The starting design is a 64-residue helical minibinder that sits against a short helix and the neighboring loops of its target, a urease-associated protein. The structures here are models and the effects on binding are estimates from them, with none tested by experiment.

Target: MLELRPSCEGCGKSLPPNASDAMICTYECTFCEVCAFTRLRNVCPNCGGNFQHRPIRTRAQLEKHPAGATSHPVSIDEASHARFFERYRDTPPGER

Starting binder: MSRYDWITDEFIEAYPELRREILRQRGYSEDTSNEEARRVMIEYAEENPSAMELARESWEAKRG

Predicted starting complex, target first:
Amino acid sequence: MLELRPSCEGCGKSLPPNASDAMICTYECTFCEVCAFTRLRNVCPNCGGNFQHRPIRTRAQLEKHPAGATSHPVSIDEASHARFFERYRDTPPGER
Amino acid sequence: MSRYDWITDEFIEAYPELRREILRQRGYSEDTSNEEARRVMIEYAEENPSAMELARESWEAKRG
């Protein structure tokens, strides 16, 4: 089930379940749009994949399946990002 | 006519934090006019095409 992480892992911005600016990679690492566009430049620091907007879970579904409470560090592994960025910056997401 | 025609005043106004961060990274003040901010953001897009394609997709989804 998709993990709705509570904040941006790059800057700490709050990303409640209904946030329109939450971005995720395939492994559900979670960042705000600004981090995804400017710091990460559409390359996940942990897997090298692209980002898409996180789907919004309805209030009724949140009652059944609440958002994740697990704390995730506010930290970008810059060396890992640089290696993935160098590898994938010129490769379309579907060809990575 | 350019691949960056989508970077309009409407886009800039919809993404004020993005505008601010790109200007900051490139050494421009918050007082920068929308005209100059647009030029700077186009230069950013030329240097970071994948990032700005993600921004374009986000903007199109917001408008559609």
């Amino acid at each position: 089930m998709l993990e709705l992480r509570p904040s941006c892992e790059g800057c700490g911005k709050s990303l409640p379940p209904n946030a329109s600016d939450a971005m995720i990679c395939t492994y559900e690492c979670t960042f705000c749009e600004v981090c995804a566009f400017t710091r990460l430049r559409n390359v996940c620091p942990n897997c090298g994949g692209n980002f898409q907007h996180r789907p919004i879970r309805t209030r009724a579904q949140l009652e059944k399946h609440p958002a994740g409470a697990t704390s995730h560090p506010v930290s970008i592994d810059e060396a890992s990002h640089a290696r993935f960025f160098e590898r994938y910056r010129d490769t379309p997401p579907g060809e990575r | 006519m350019s691949r960056y025609d989508w970077i309009t005043d409407e886009f800039i106004e919809a993404y004020p934090e993005l505008r601010r961060e790109i200007l900051r990274q490139r050494g421009y003040s918050e007082d920068t006019s929308n005209e100059e901010a647009r030029r700077v953001m186009i230069e950013y897009a030329e240097e970071n095409p994948s990032a700005m394609e993600l921004a374009r997709e986000s903007w199109e989804a917001k408008r559609g």

Binder residues Y15, L18, A51, L54 and A55 gather around F37 on that target helix. On one side, binder E21 lies against target V34 and T38, and binder E17 forms a salt bridge with target K13. On the other, binder N48 and S50 meet the target loop carrying R41 and N42.

The first step is Y44F, in the binder's third helix, where the tyrosine hydrogen-bonds to the backbone of target F37 and T38. The predicted change in binding is essentially nil, so the start remains the running best. Phenylalanine lacks the hydroxyl and only grazes target F37, T38 and R41, while binder I22 picks up contact with T38, which may offset the loss.

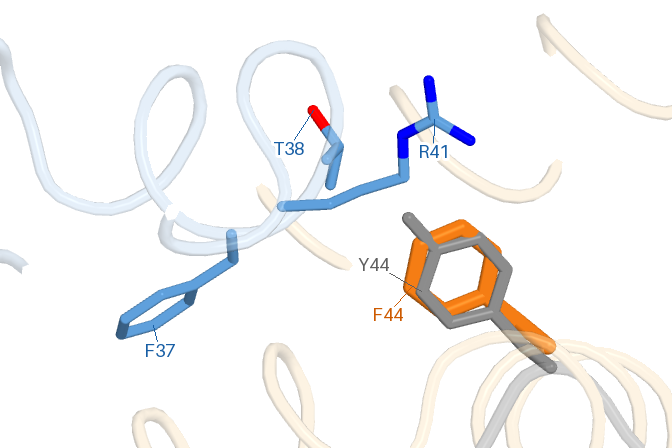
Y44F beside target F37, T38 and R41, with the old side chain in gray, the new one in orange and target residues in blue. In every panel, a dashed line is a polar contact in that particular model; the text goes by what most predictions agree on, which may be fewer bonds.

Next is S58F, in the fourth helix, replacing a serine that just brushes target E33, F37 and H53. When this is modeled, the complex is destabilized. No reliable placement of the binder emerges, so there are no new contacts to read, but the ring may be too big for the space.

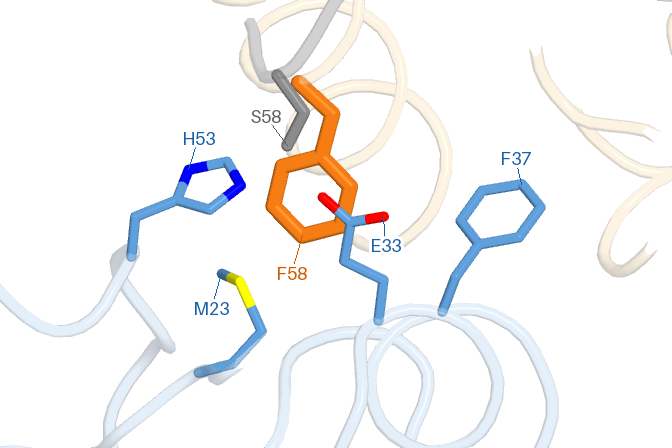
S58F with target M23, E33, F37 and H53.

L18F in the second helix and A55V in the fourth come together, and both original residues rest on target F37. The variant's affinity is estimated to be higher than that of the running best, and both changes are kept. F18 now reaches target T38 as well as F37, and V55 stays on F37. Binder I22 also settles against T38, and S58 against F37. Slightly larger hydrophobic side chains probably fill this area better, though the credit belongs to the pair.

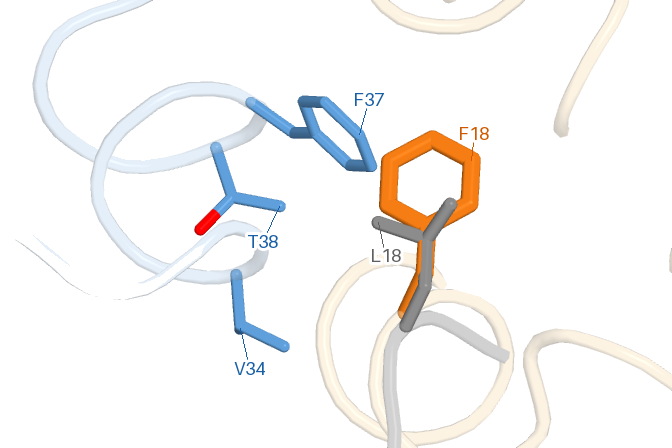
L18F with target V34, F37 and T38.

Y44P replaces a tyrosine that now hydrogen-bonds to the backbone of target F37 and leans on target R41. The model suggests much looser binding than the running best and gives no dependable pose. Proline offers neither ring packing nor a hydroxyl, and it may also distort the third helix.

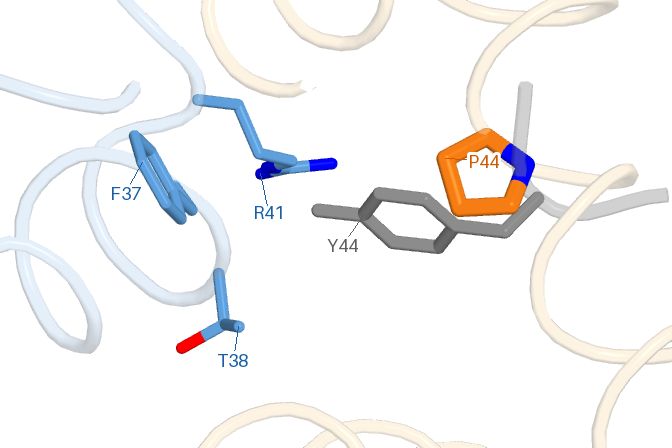
Y44P with target F37, T38 and R41.

N48D changes the binder loop residue that lies against target R41. In this binder, it is predicted to reduce binding sharply. Yet the aspartate keeps that contact and adds a salt bridge to R41, while binder S58 gains hydrogen bonds to target E33 and H53. These contacts don't explain the loss. One possibility is that stripping water from the new charge costs more than the ion pair returns.

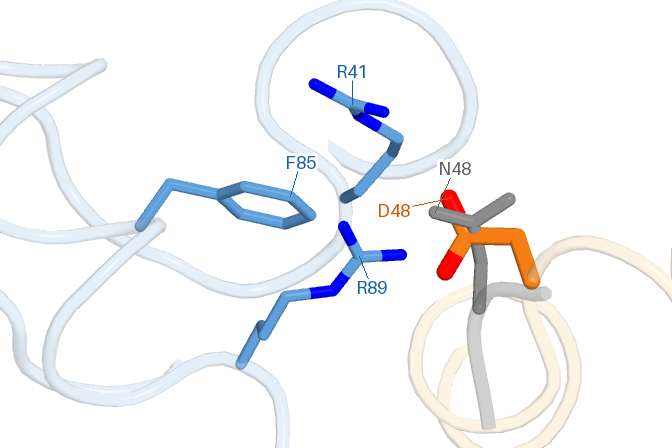
N48D with target R41, F85 and R89.

S58R puts a long, positive side chain in place of the serine now resting on target F37. Per the model, it probably lowers affinity a great deal. The binder finds no convincing pose, despite the nearby negative charge of target E33. As with phenylalanine, crowding is a plausible cause.

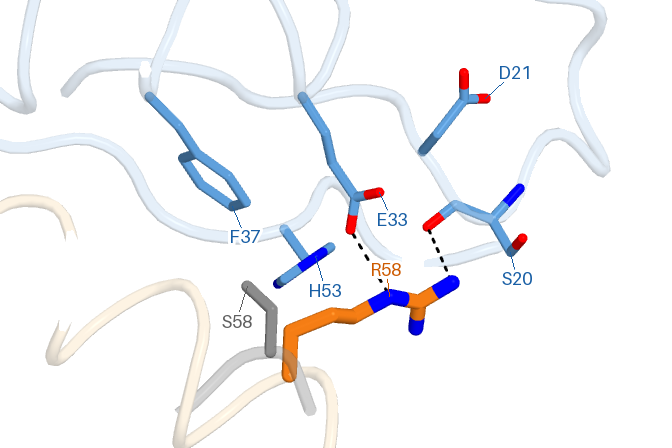
S58R with target S20, D21, E33, F37 and H53.

Y15N swaps out a binder loop tyrosine that touches target F37. The computed effect on binding is about zero, and the running best keeps Y15. The asparagine makes no lasting contact with the target, which suggests that this particular contact with F37 is dispensable.

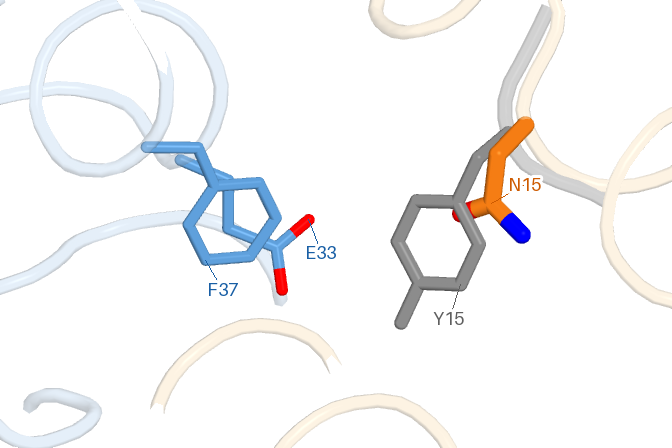
Y15N with target E33 and F37.

Y44T returns to the tyrosine that bonds to the target's F37 backbone and lies along R41. The modeled complex is strongly destabilized, and its arrangement is uncertain. Threonine has a hydroxyl, but it is probably too short to deliver it to the same place or to cover R41 as a ring does.

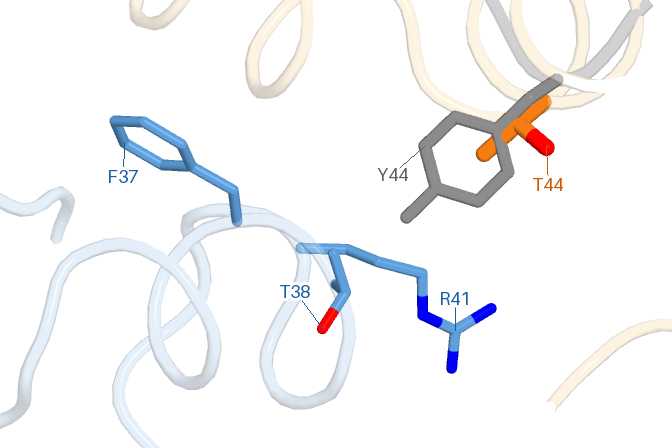
Y44T with target F37, T38 and R41.

S50W sits at the start of the fourth helix, where the serine hydrogen-bonds to target N42 and R96, with a further bond to N42 through the backbone. Estimated affinity rises above that of the running best, and W50 is carried forward. The backbone bond to N42 survives, and the indole spreads over target D90, T91, P92 and P93. Binder E17 also comes to rest on target V34. Prolines make good partners for aromatic rings, so the broad new surface likely outweighs the lost serine bonds.

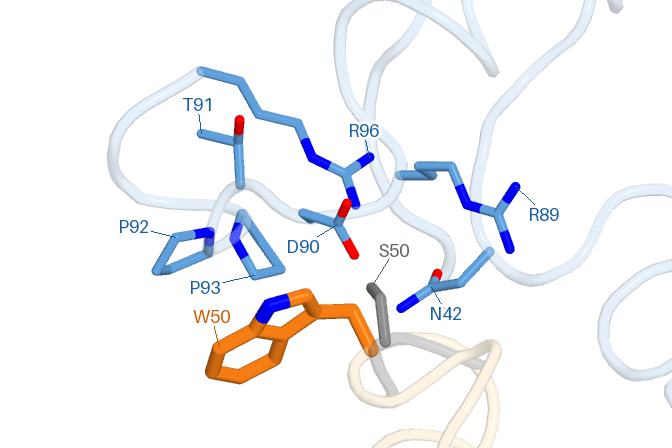
S50W with target N42, R89, D90, T91, P92, P93 and R96.

Y44F is now tried in this newer background, where the tyrosine still has its bond to the target's F37 backbone and its contact with R41. This time the model suggests that it loosens binding greatly. The phenylalanine holds on to R41 but cannot make the hydrogen bond, and binder Y15 and S58 both come off F37. The hydroxyl may matter more now that the surrounding packing has changed. A substitution that is neutral in one design need not be neutral in its descendants.

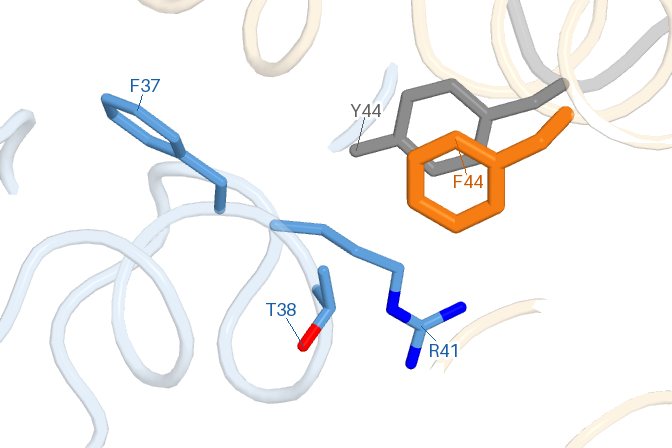
Y44F with target F37, T38 and R41.

The next step pairs W50S with L54K, both in the fourth helix. The tryptophan covers target D90 through P93, and the leucine nestles among target M23, F37, N42 and F51. Together they are expected to reduce binding severely, and no trustworthy pose is found. Going back to serine gives up the tryptophan's surface, but the earlier design with S50 and L54 did dock. That points to the lysine, presumably because its charge suits a mostly hydrophobic pocket poorly.

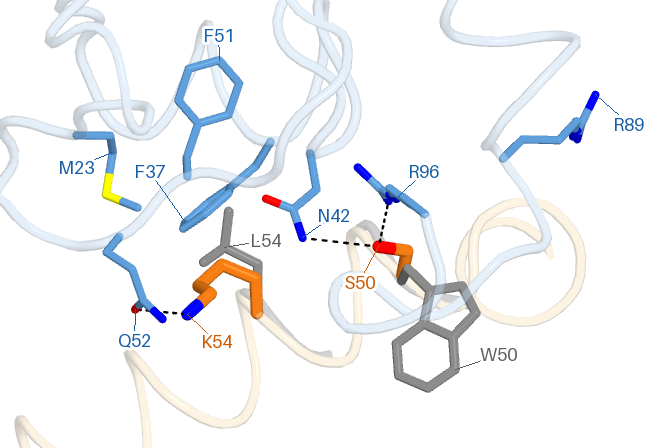
W50S and L54K with target M23, F37, N42, F51, Q52, R89 and R96.

E17D and F18L shrink two neighbors in the second helix, which touch target V34 and target F37 and T38, respectively. The pair probably lowers affinity by a wide margin, according to the model. D17 hardly reaches V34, and L18 keeps F37 but loses T38. Thinner coverage of the target helix is the likely cause, though the two effects can't be separated.

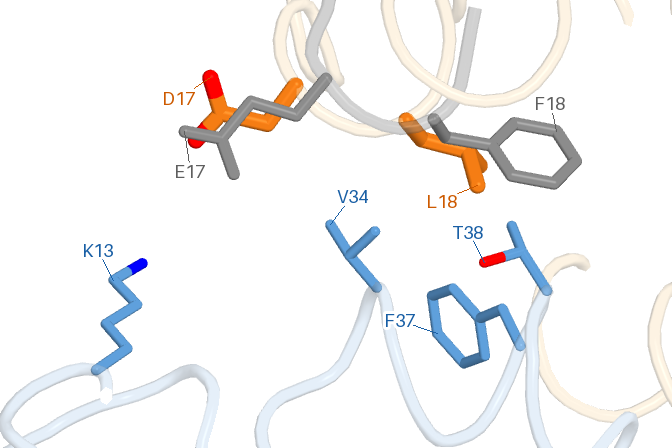
E17D and F18L with target K13, V34, F37 and T38.

A45G removes a methyl group in the third helix, from a residue with no persistent target contact. Predicted binding increases, and this becomes the running best. The glycine makes no steady contact either, so the interface offers no explanation. It might let neighboring Y44 and the following loop settle differently, but that is a guess.

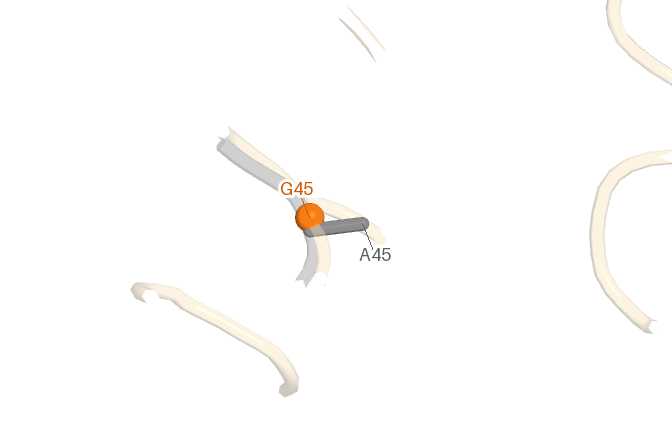
A45G, with no target residue close enough to be drawn.

S58D places a negative charge where the serine meets target F37. In the model, the complex is much less stable. The aspartate contacts target F37 and H53 and hydrogen-bonds to H53, but it also sits close to target E33. Repulsion between the two acids probably contributes. Since aromatic, positive and negative replacements all lose, this spot seems to prefer something small and neutral.

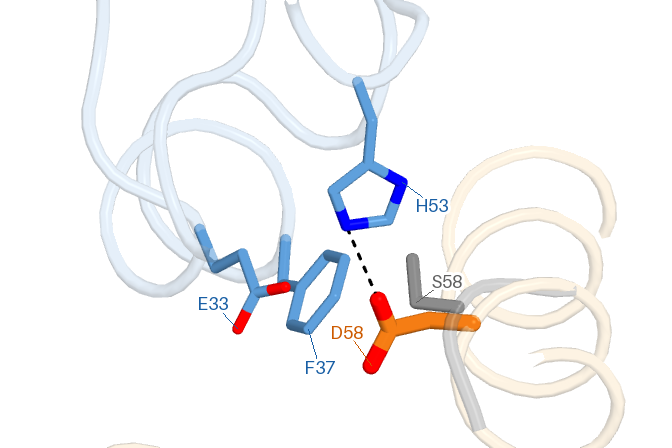
S58D with target E33, F37 and H53.

F18E and L54Q make two hydrophobic positions polar. F18 lies on target F37 and T38, and L54 in the pocket of target M23, F37, N42 and F51. Affinity is estimated to fall far below that of the running best. E18 touches target V34, F37 and T38 but brings its charge near E33, while Q54 retains only N42. Binder I22 and Y44 gain contact with F37, and Y44 bonds to the T38 backbone, as Y15 and S58 leave F37. Charge repulsion and the vacated pocket could each be responsible.

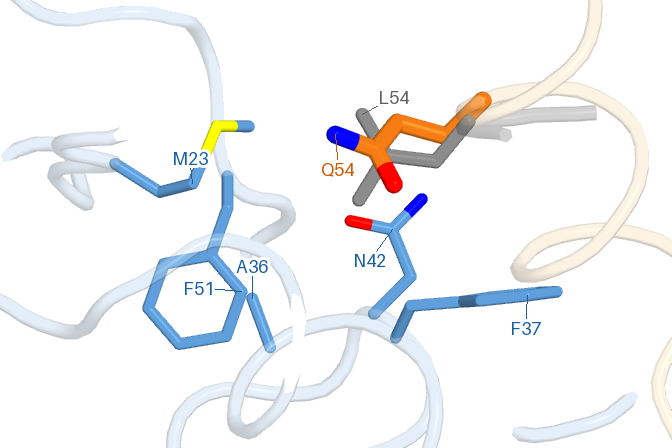
L54Q with target M23, A36, F37, N42 and F51.

I22Y, in the second helix, replaces an isoleucine that rests on target T38. The modeled complex suggests far weaker binding. Although larger, the tyrosine keeps no stable contact with the target, perhaps because its ring cannot fit where the compact isoleucine does.

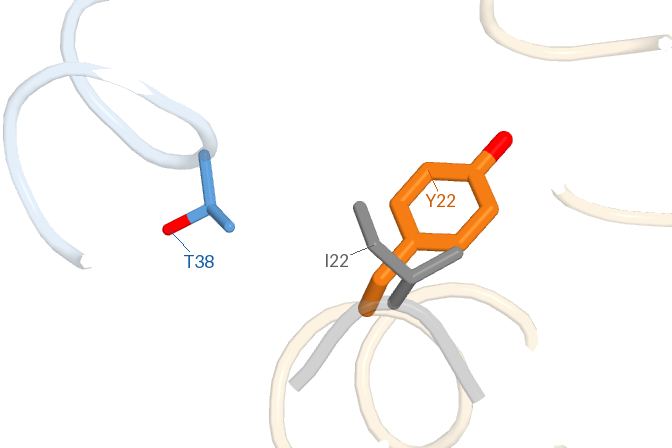
I22Y with target T38.

V55F enlarges the fourth-helix valine that sits on target F37. In this binder, it is computed to reduce binding heavily. F55 still touches F37, and binder S58 gains a hydrogen bond to target H53, but binder Y15, F18 and S58 all lose F37. One oversized side chain appears to displace several others from their shared partner.

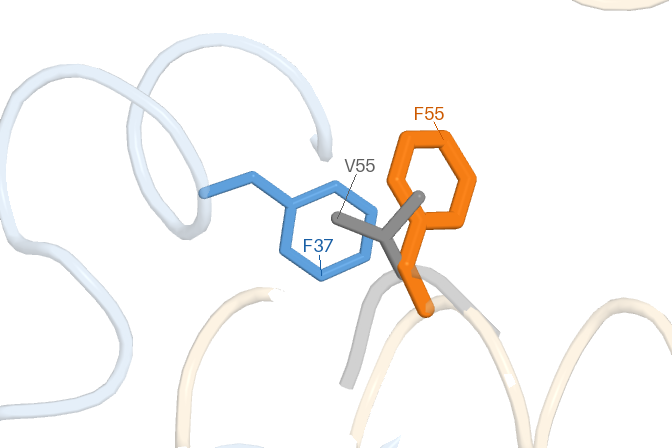
V55F with target F37.

The best design overall carries L18F, A45G, S50W and A55V. It is predicted to bind far better than the start, with a confidently modeled interface.

Final binder: MSRYDWITDEFIEAYPEFRREILRQRGYSEDTSNEEARRVMIEYGEENPWAMELVRESWEAKRG

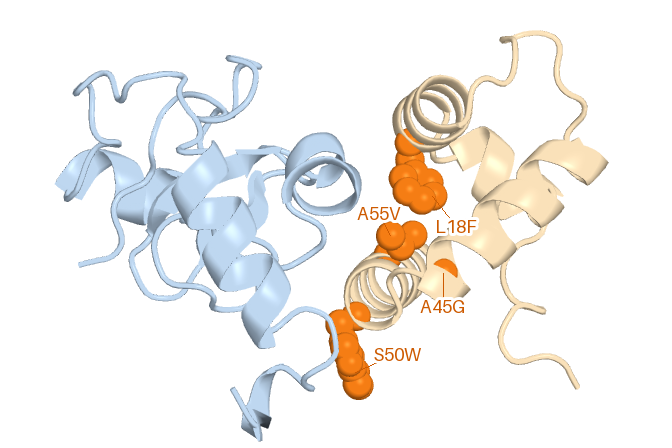
The whole final complex, with the target in pale blue, the binder in pale orange and the side chains that differ from the start as orange spheres.

For this target, the predictions favor a snug hydrophobic cluster around its F37 and T38, made from binder F18, I22 and V55, with L54 filling the pocket beside target M23 and F51. They also favor a large aromatic at binder position 50, lying over target D90 through P93. Position 44 does best as tyrosine, which can both bond to the target's F37 backbone and cover R41. Position 48 prefers neutral asparagine to aspartate, and 58 a small serine. Glycine at 45 helps for unclear reasons, while Y15 appears replaceable.

The models argue against bulky rings at binder positions 22, 55 and 58, polar or charged residues in the L54 pocket, and acidic side chains close to target E33. An added salt bridge or hydrogen bond is not enough to predict tighter binding here, and covering the target's hydrophobic surface without crowding it is the better guide.